Our target is a putative integron gene cassette protein from bacteria, with this sequence: MSYLRTQLATDFPAPTNWWQRLLDIDTANPGYRGKYHLVRSWLIEFDQSGDPWREIALDEQGSVVFAGPSQKDYGFWLDTNMREPDFSGESVTIEYFEQMWAASGVVAP

We start from this antibody Fv, numbered sequentially along each chain: VH: QVQLVQSGAEVKKPGASVKVSCKAFGYTFLFTDIHWVRQAPGQGLEWVGWILPYVGLTNYAQKFQGRVTMTRDTSISTAYMELSRLRSDDTAVYYCARARGRYQYLDIWGQGTMVTVSS VL: DIQMTQSPSSVSASVGDRVTIACRASESISNYLNWYQQRPGKAPQLLIYAADNLHSGVPSRFSGSGSGTDFTLTINSLQPEDFATYYCQQTYTDTSTFGGGTKLEIK

A model of the two together, with the target as the first chain:
């Protein structure tokens, strides 16, 4: 397992019109709806194959916005074809990731 | 709303090249692979390759190595497949399709582009 | 490249029948197997991903099973719209491959 902070996919506008709501009507992540515009960074856990395993979205203050996967949310990055080498960002410790995961209150499925 | 729209039919002579475009609408183009799949008349599906638009990473079927080039223009959400040194058995409908997730299942397909190679 | 072998290449059946289509991989692909339906003159459409997961909007009469090298698509109680060609696809490696297809014809 490896752990990365990235700023990819952090420029979502606030959902103010119907076509921006297309992301919000994607049933893969109902718990993320309406919150994407708050995201300023992501913490991502990758398995040994480099596939995304868990994710945590952080706001400007470094507080958790949402996290996944869970029973109801599939995961934003898990639904892409991005693997660890494709990301830009910086390594973070497992201890920091687990602290933020615990703060999210999310139980992985 | 989510769709892939391909360029129109092409007629080419043997030895020429063809470049087919695939424009994406209604989803975030950057982070999912675009696959290219062809089908000769009366034949099955043949996988050509994929491109991941964010980094431009490609993988091609061994059969097409050296003759196919996949590119993209992220500013217009468009993927391209160029096939060179055409021969008559390259006559086919060429599809683009969006892959999803680790299983790379192709949930949205373009309408297809007929490429005819004849002398 | 991993070779995918489908059988039968064609099958005739009647509305209401149960049909099973097989797909075999030349080496283990775990559950990285997707199924597609293609009606004449149309682009393929996704039916099943990861061996046994129904894609959104696909009728429950379709089901998939298998892992490793041997996979099946089953269609219960055939409907007129199910007469089409069916393809399997492996995505275990970075170089995907399709099976040769199974044409399902009305009897």
């Amino acid at each position: 397992m490896s752990y990365l902070r990235t700023q990819l996919a952090t420029d979502f506008p606030a959902p103010t019109n119907w076509w921006q709501r297309l992301l919000d009507i994607d049933t893969a992540n109902p718990g993320y709806r309406g919150k994407y515009h708050l995201v300023r960074s992501w913490l991502i856990e990758f398995d040994q194959s480099g596939d995304p395993w868990r994710e945590i979205a952080l706001d400007e203050q470094g507080s958790v916005v949402f996290a996944g996967p869970s029973q109801k949310d599939y995961g934003f990055w898990l639904d892409t074809n991005m693997r660890e080498p494709d990301f830009s960002g910086e390594s973070v410790t497992i201890e920091y990731f687990e602290q933020m995961w615990a703060a999210s209150g999310v139980v992985a499925p | 709303q989510v769709q892939l729209v391909q360029s129109g039919a092409e007629v080419k002579k043997p030895g020429a090249s063809v470049k087919v475009s695939c424009k994406a609408f209604g989803y975030t183009f950057l982070f999912t692979d675009i696959h290219w799949v062809r089908q000769a008349p009366g034949q099955g599906l043949e996988w050509v390759g994929w491109i991941l638009p964010y980094v431009g990473l490609t993988n091609y079927a061994q059969k097409f190595q050296g003759r196919v080039t996949m590119t993209r223009d992220t500013s217009i959400s468009t993927a391209y497949m160029e096939l060179s040194r055409l021969r008559s058995d390259d006559t086919a409908v060429y599809y683009c399709a969006r892959a999803r997730g680790r299983y790379q299942y192709l949930d949205i397909w373009g309408q297809g582009t007929m490429v005819t190679v004849s002398s | 490249d991993i070779q995918m072998t489908q059988s039968p290449s064609s099958v005739s059946a009647s509305v209401g029948d149960r049909v099973t289509i097989a797909c075999r991989a030349s080496e283990s692909i775990s559950n990285y197997l997707n199924w597609y339906q293609q009606r004449p003159g149309k682009a393929p459409q996704l039916l099943i991903y990861a061996a046994d997961n129904l894609h959104s909007g696909v009728p429950s009469r379709f089901s998939g099973s298998g892992s490793g090298t041997d996979f099946t698509l089953t269609i219960n109680s055939l409907q007129p719209e199910d007469f089409a060609t069916y393809y399997c696809q492996q995505t275990y490696t970075d170089t995907s491959t399709f099976g040769g297809g199974t044409k399902l014809e009305i009897k």

All structures and binding effects here are computed, and would need experiments to confirm them.

The first trial is heavy-chain F31I, and following this edit the predicted complex is far less stable. In the baseline, our best design at any given point, this CDR-H1 phenylalanine lies against target A9, W77, T80 and M82, while its backbone hydrogen-bonds to that of target N81. The variant cannot be placed reliably, but a likely explanation is that a smaller, branched side chain cannot cover the surface the ring does.

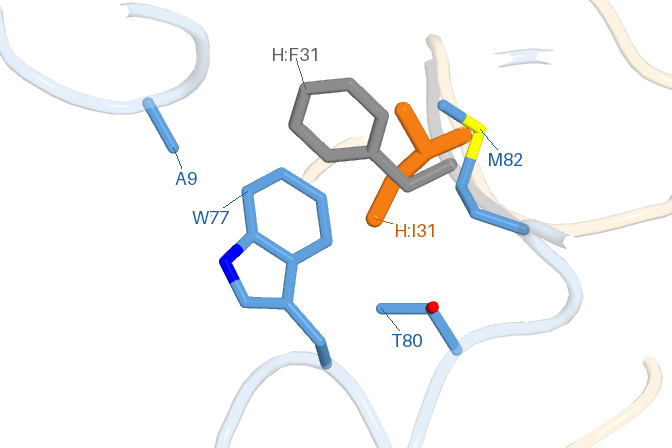
Heavy-chain F31I is laid onto the baseline pose, with the old side chain in gray, the new one in orange, and target A9, W77, T80 and M82 in blue. Each close-up shows one of several predicted models, with close polar atoms joined by dashes; some don't hold up in repeat predictions, and the text doesn't count them.

Next, heavy-chain Y54H comes with light-chain T93S. This variant is predicted to bind less tightly than the baseline. The CDR-H2 tyrosine rests on target L8 and M82, whereas the CDR-L3 threonine has no lasting contact. Histidine may suit those hydrophobic neighbours less well, but the new pose is uncertain and either edit could be responsible.

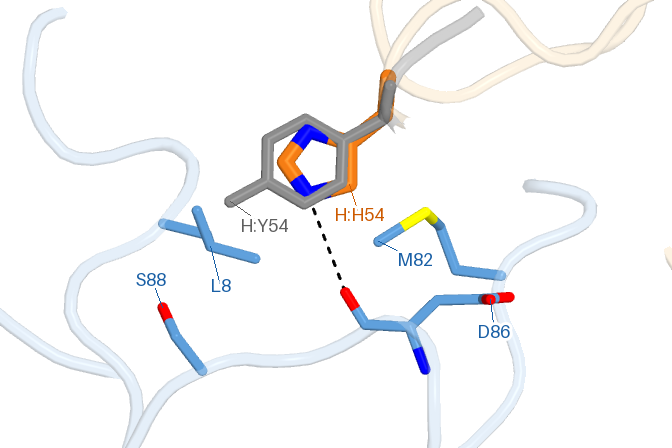
Heavy-chain Y54H is shown with target L8, M82, D86 and S88.

Heavy-chain Y54E together with heavy-chain A99Y appears highly detrimental to predicted binding. Glutamate would bring a charge to target L8 and M82. In CDR-H3, the alanine only grazes target N81, and there may be no room for a tyrosine. Both are plausible costs, and we have no dependable structure to choose between them.

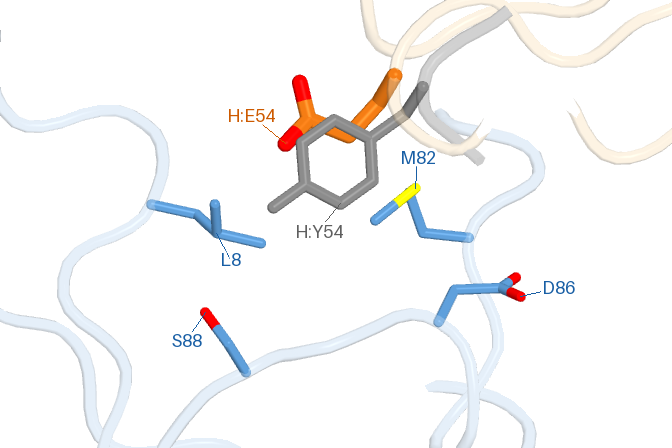
Heavy-chain Y54E appears beside target L8, M82, D86 and S88.

Following heavy-chain T32V and R100K, the modelled complex is less stable. The CDR-H1 threonine sits against target T80, and the CDR-H3 arginine forms a salt bridge with target D79. Valine keeps the shape but drops a hydroxyl, and lysine keeps the charge but lacks arginine's broad hydrogen-bonding tip. Either difference might matter, though the variant's contacts are unresolved.

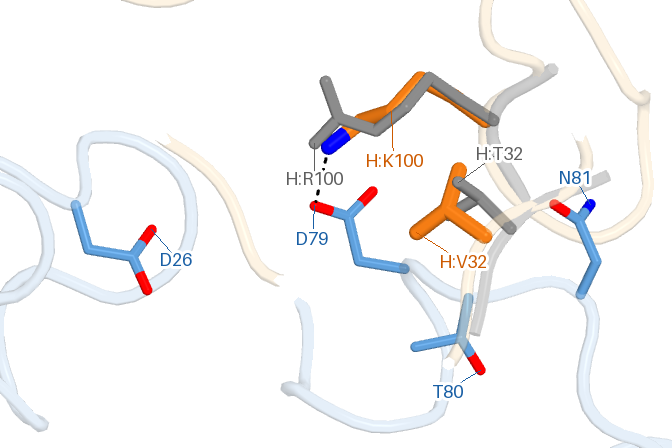
Heavy-chain R100K and T32V are shown with target D26, D79, T80 and N81.

Now take heavy-chain L52V with light-chain D94W. This variant is expected to bind far less tightly than the baseline. The CDR-H2 leucine touches target M82, and the CDR-L3 aspartate pairs with target R83. No clear pose emerges, but valine may fall short of the methionine, and tryptophan cannot make a salt bridge.

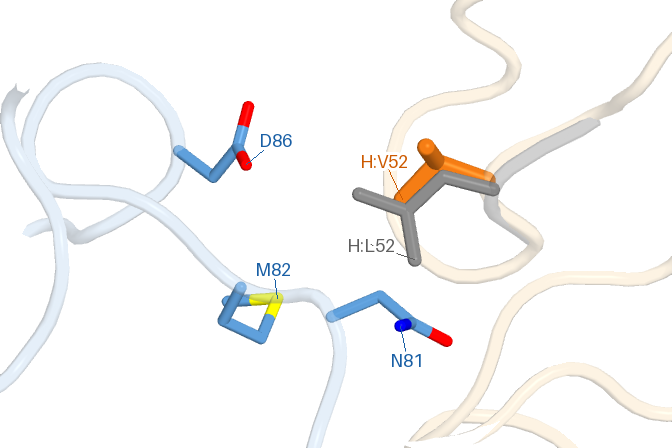
Heavy-chain L52V is laid onto the baseline pose near target N81, M82 and D86.

The heavy-chain pair D33T and L52Y looks very harmful to computed binding. The CDR-H1 aspartate lies against target N81 and hydrogen-bonds to it through its own backbone, while the leucine meets target M82 next door. Adding a branched threonine and a bulky ring may spoil the fit along this loop, although we cannot tell where the variant sits.

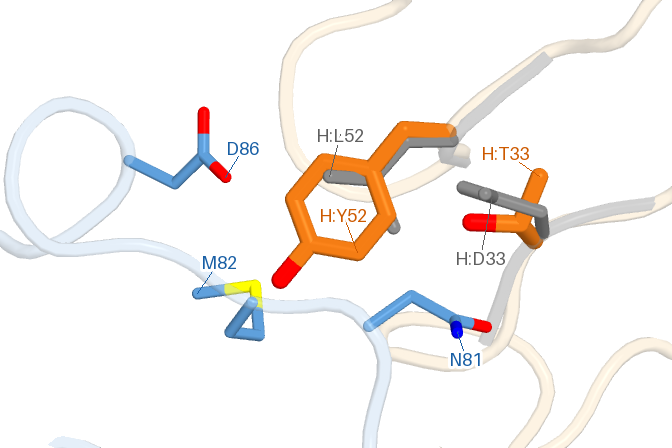
Heavy-chain L52Y and D33T are overlaid on the baseline pose with target N81, M82 and D86.

With heavy-chain D33L alone, the predicted complex is less stable. Leucine could in principle keep the backbone hydrogen bond to target N81, so the side chain is the likelier cause. Lacking a trustworthy pose, we can only infer that a compact acidic group suits the space beside that polar asparagine better than a greasy one.

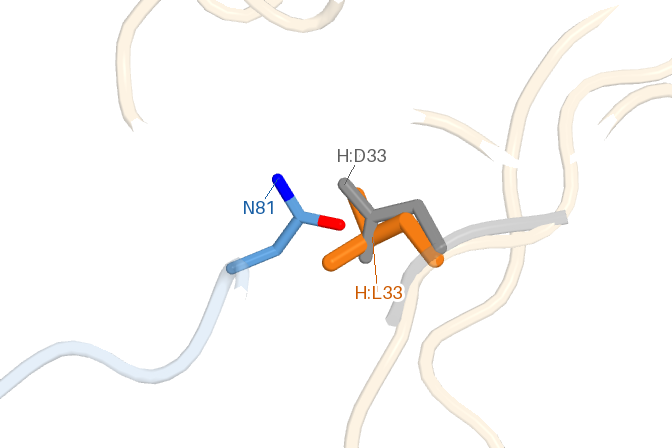
Heavy-chain D33L is laid onto the baseline pose beside target N81.

The heavy-chain L52W variant is predicted to bind far less tightly than the baseline. Its placement is uncertain, but the large indole may crowd the spot where leucine meets target M82. Valine and tyrosine also fare badly here, albeit alongside other edits, which suggests a space sized for leucine.

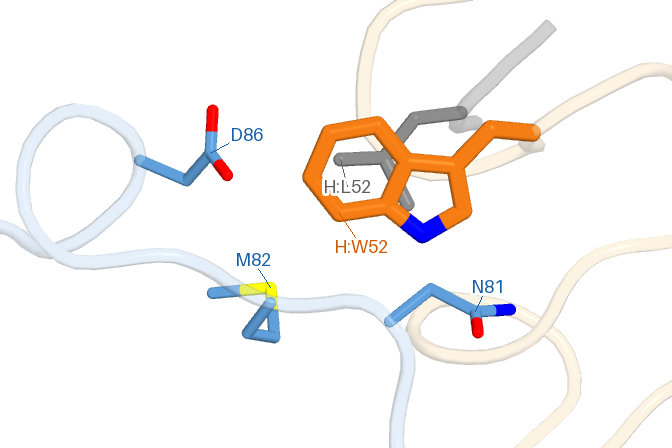
Heavy-chain L52W is shown with target N81, M82 and D86.

Light-chain D94E appears inconsequential for predicted binding. Glutamate forms a salt bridge with target R83 just as aspartate does, and the flexible arginine presumably accommodates the extra length. The starting design remains our baseline.

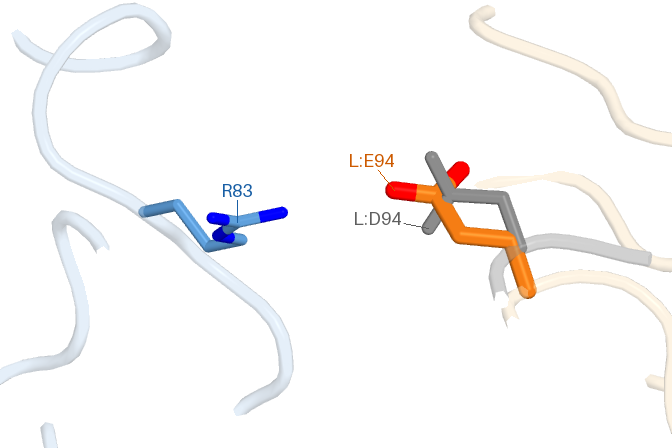
Light-chain D94E is drawn with target R83.

Following heavy-chain T28I, the modelled complex is far more stable. Threonine at this CDR-H1 position has no consistent partner, but isoleucine nestles against target F12, I25 and F76, and covering that hydrophobic patch probably drives the gain. Target D24 also picks up a contact with heavy-chain V2 and a salt bridge with heavy-chain R98. We carry this edit forward in the baseline.

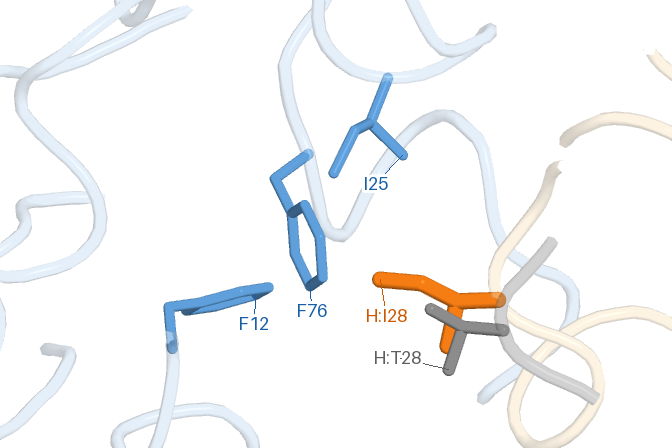
Heavy-chain T28I is shown with target F12, I25 and F76.

The next trial combines heavy-chain G26E and light-chain D94L. This variant is expected to bind less tightly than the baseline. The CDR-H1 glycine only brushes target L23 and D24, and the glutamate lies against target L22 instead. Both heavy-chain contacts just gained with target D24 disappear, and heavy-chain I28 leaves target I25. Meanwhile, the light-chain leucine hardly reaches target R83, and that salt bridge is gone. Either set of losses could explain the result.

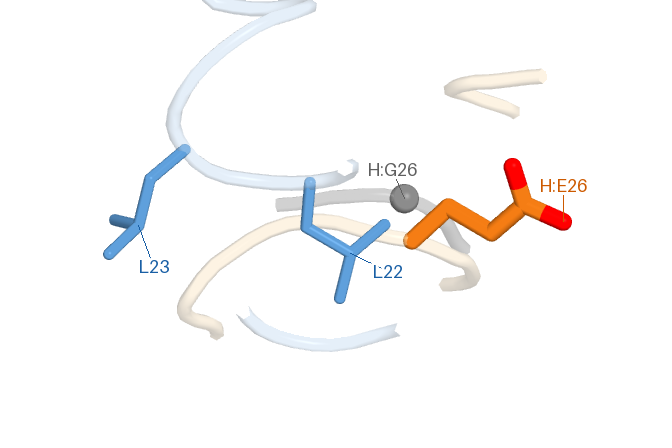
Heavy-chain G26E appears with target L22 and L23.

Heavy-chain I28N with heavy-chain Y54N appears strongly detrimental to computed binding. Polar amides replace the isoleucine on target F12, I25 and F76 and the tyrosine on target L8 and M82. No reliable pose results. Lost hydrophobic contact is a reasonable guess, but this trial cannot divide the cost between the edits.

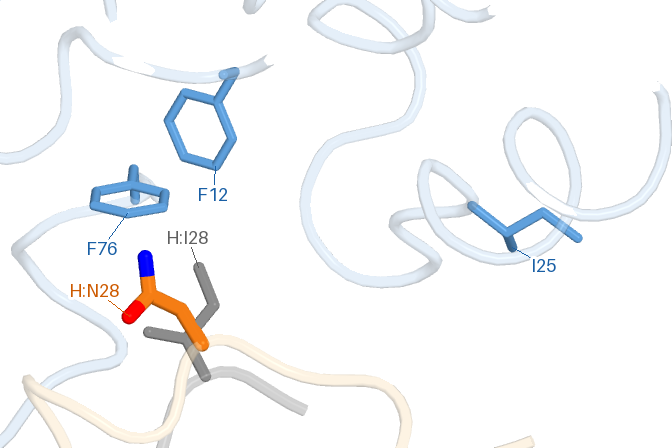
Heavy-chain I28N is drawn with target F12, I25 and F76.

After heavy-chain F31L and light-chain D94W, the predicted complex is far less stable. In this baseline the phenylalanine touches target F76 as well as A9, W77, T80 and M82. The new contacts are unknown, but leucine, like isoleucine earlier, may be a poor substitute for the ring. The tryptophan also removes the charge that pairs with target R83.

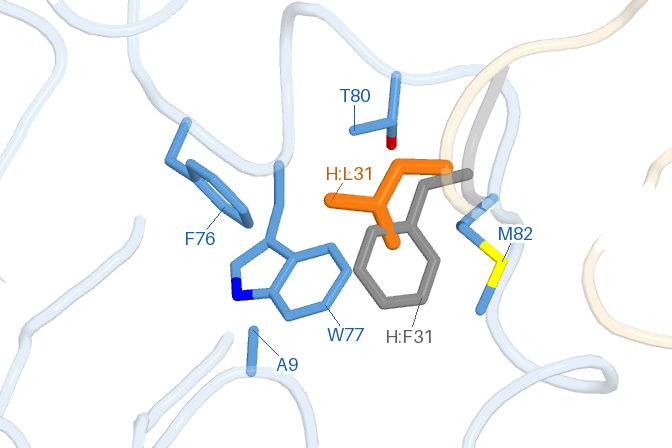
Heavy-chain F31L is overlaid on the baseline pose among target A9, F76, W77, T80 and M82.

The heavy-chain Y105S variant is predicted to bind about as tightly as the baseline. This CDR-H3 tyrosine only skims target D79, and serine makes no persistent contact, so there seems to be little to lose. We keep the tyrosine.

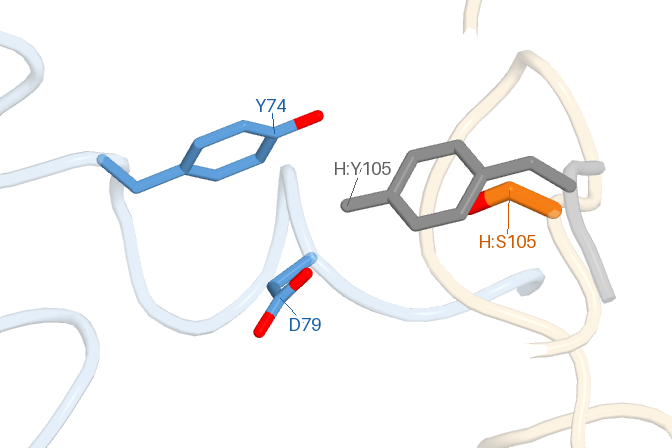
Heavy-chain Y105S is shown with target Y74 and D79.

Heavy-chain T32Q seems to make little difference to modelled binding. In the current baseline, threonine has only glancing contact with target D79, T80 and N81. Glutamine reaches the backbone of target D79 and makes a hydrogen bond, but the cost of taking a flexible polar group out of water may cancel the benefit. The baseline stands.

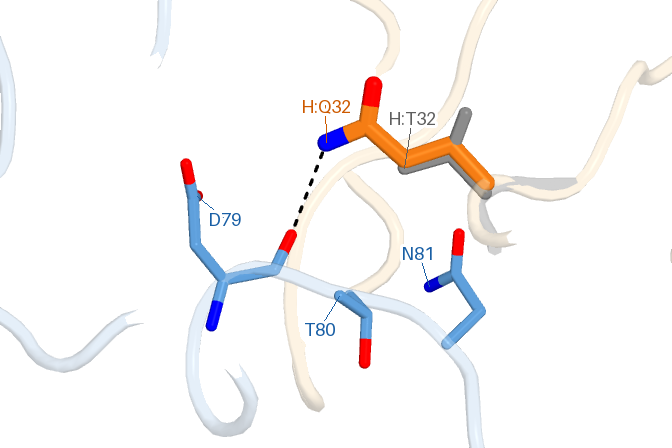
Heavy-chain T32Q appears beside target D79, T80 and N81.

Following heavy-chain L57K, the computed complex is more stable. The CDR-H2 leucine has no regular contact with the target, whereas lysine forms a salt bridge with target D86. Its length and positive charge apparently put an idle position to work. This edit joins the baseline.

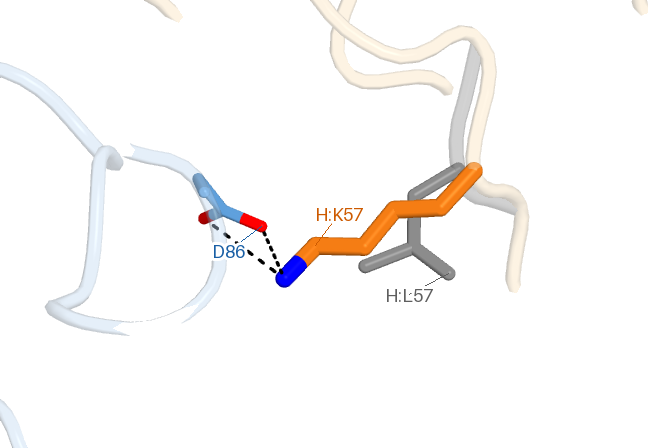
Heavy-chain L57K is drawn with target D86.

Now consider heavy-chain V55N with heavy-chain Q104R. This variant is predicted to bind more tightly than the baseline. In CDR-H2, valine simply rests against target D86, while asparagine hydrogen-bonds to it. In CDR-H3, glutamine scarcely meets target N81, while arginine lies along it, hydrogen-bonds to its backbone and forms a salt bridge with target D51. Heavy-chain F31 also regains contact with target F76. These gains seem to outweigh placing a positive charge near target R83. We carry both edits forward without knowing the share of each.

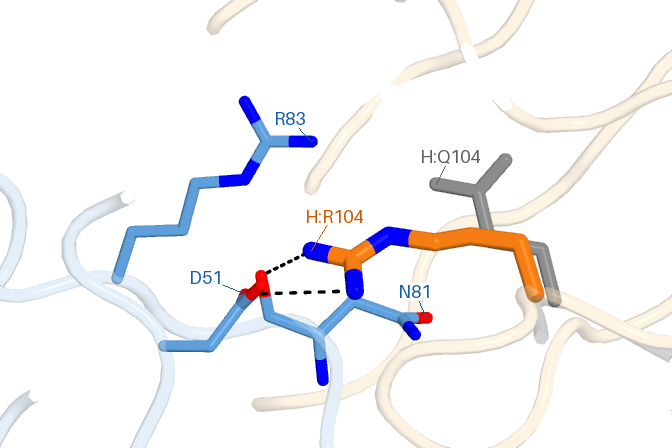
Heavy-chain Q104R is shown with target D51, N81 and R83.

Heavy-chain Y54N with heavy-chain G101Q appears neutral for predicted binding. The asparagine keeps contact with target M82 but loses L8. In CDR-H3, glutamine trades glycine's backbone-to-backbone bond with target D79 for packing and hydrogen bonds with target Y74 and D79, and keeps the backbone bond to target N81. However, heavy-chain R104 loses its hold on target D51 and N81. Gains and losses may balance, and neither edit is kept.

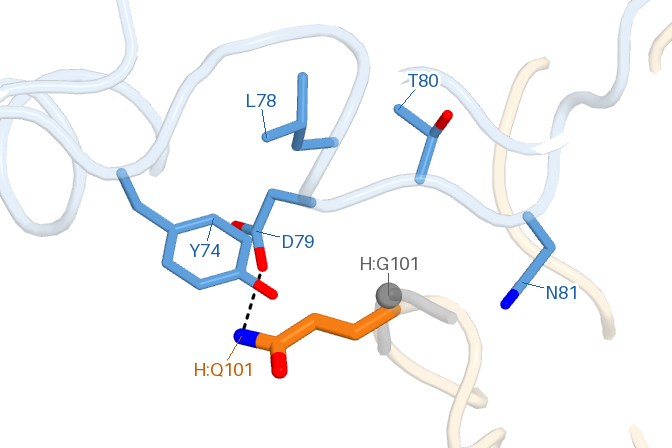
Heavy-chain G101Q is drawn with target Y74, L78, D79, T80 and N81.

The best design overall therefore carries heavy-chain T28I, V55N, L57K and Q104R. It has a confidently modelled interface and is predicted to bind far better than the start.

Here is its sequence: VH: QVQLVQSGAEVKKPGASVKVSCKAFGYIFLFTDIHWVRQAPGQGLEWVGWILPYNGKTNYAQKFQGRVTMTRDTSISTAYMELSRLRSDDTAVYYCARARGRYRYLDIWGQGTMVTVSS VL: DIQMTQSPSSVSASVGDRVTIACRASESISNYLNWYQQRPGKAPQLLIYAADNLHSGVPSRFSGSGSGTDFTLTINSLQPEDFATYYCQQTYTDTSTFGGGTKLEIK

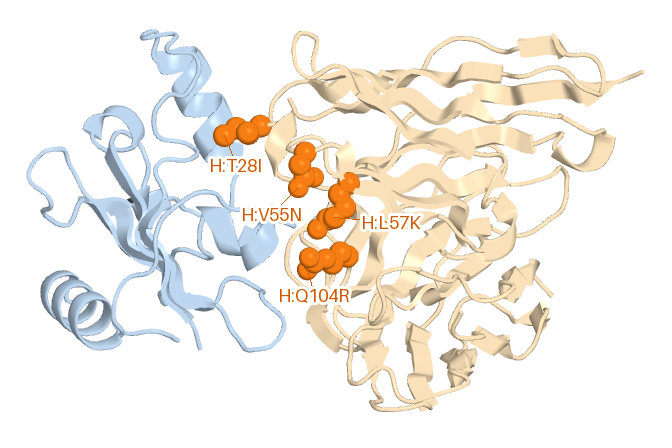
The whole final complex shows the target in pale blue, the binder in pale orange, and the side chains that differ from the start as orange spheres.

So what does this target want from a binder? The predictions favor well-fitted hydrophobic side chains from the heavy chain: isoleucine at 28 against target F12 and F76, phenylalanine at 31 among target A9, F76, W77, T80 and M82, and leucine at 52 on target M82. Tyrosine at heavy-chain 54 covers target L8 and M82, though asparagine is tolerated in one combination. Beside target N81, they favor aspartate at heavy-chain 33, with backbone hydrogen bonds coming from heavy-chain 31, 33 and 101.

Around that core, they favor complementary charges and hydrogen bonds. Heavy-chain N55 and K57 meet target D86, heavy-chain R100 meets target D79, heavy-chain R102 meets target D47 and D51, and heavy-chain R104 also reaches target D51. At light-chain 94, either aspartate or glutamate serves target R83.

What they disfavor most clearly is isoleucine in place of the ring at heavy-chain 31, tryptophan at heavy-chain 52, leucine at heavy-chain 33 and a small polar residue at heavy-chain 28. Removing the acid at light-chain 94 also looks worth avoiding, although that evidence comes only from paired edits.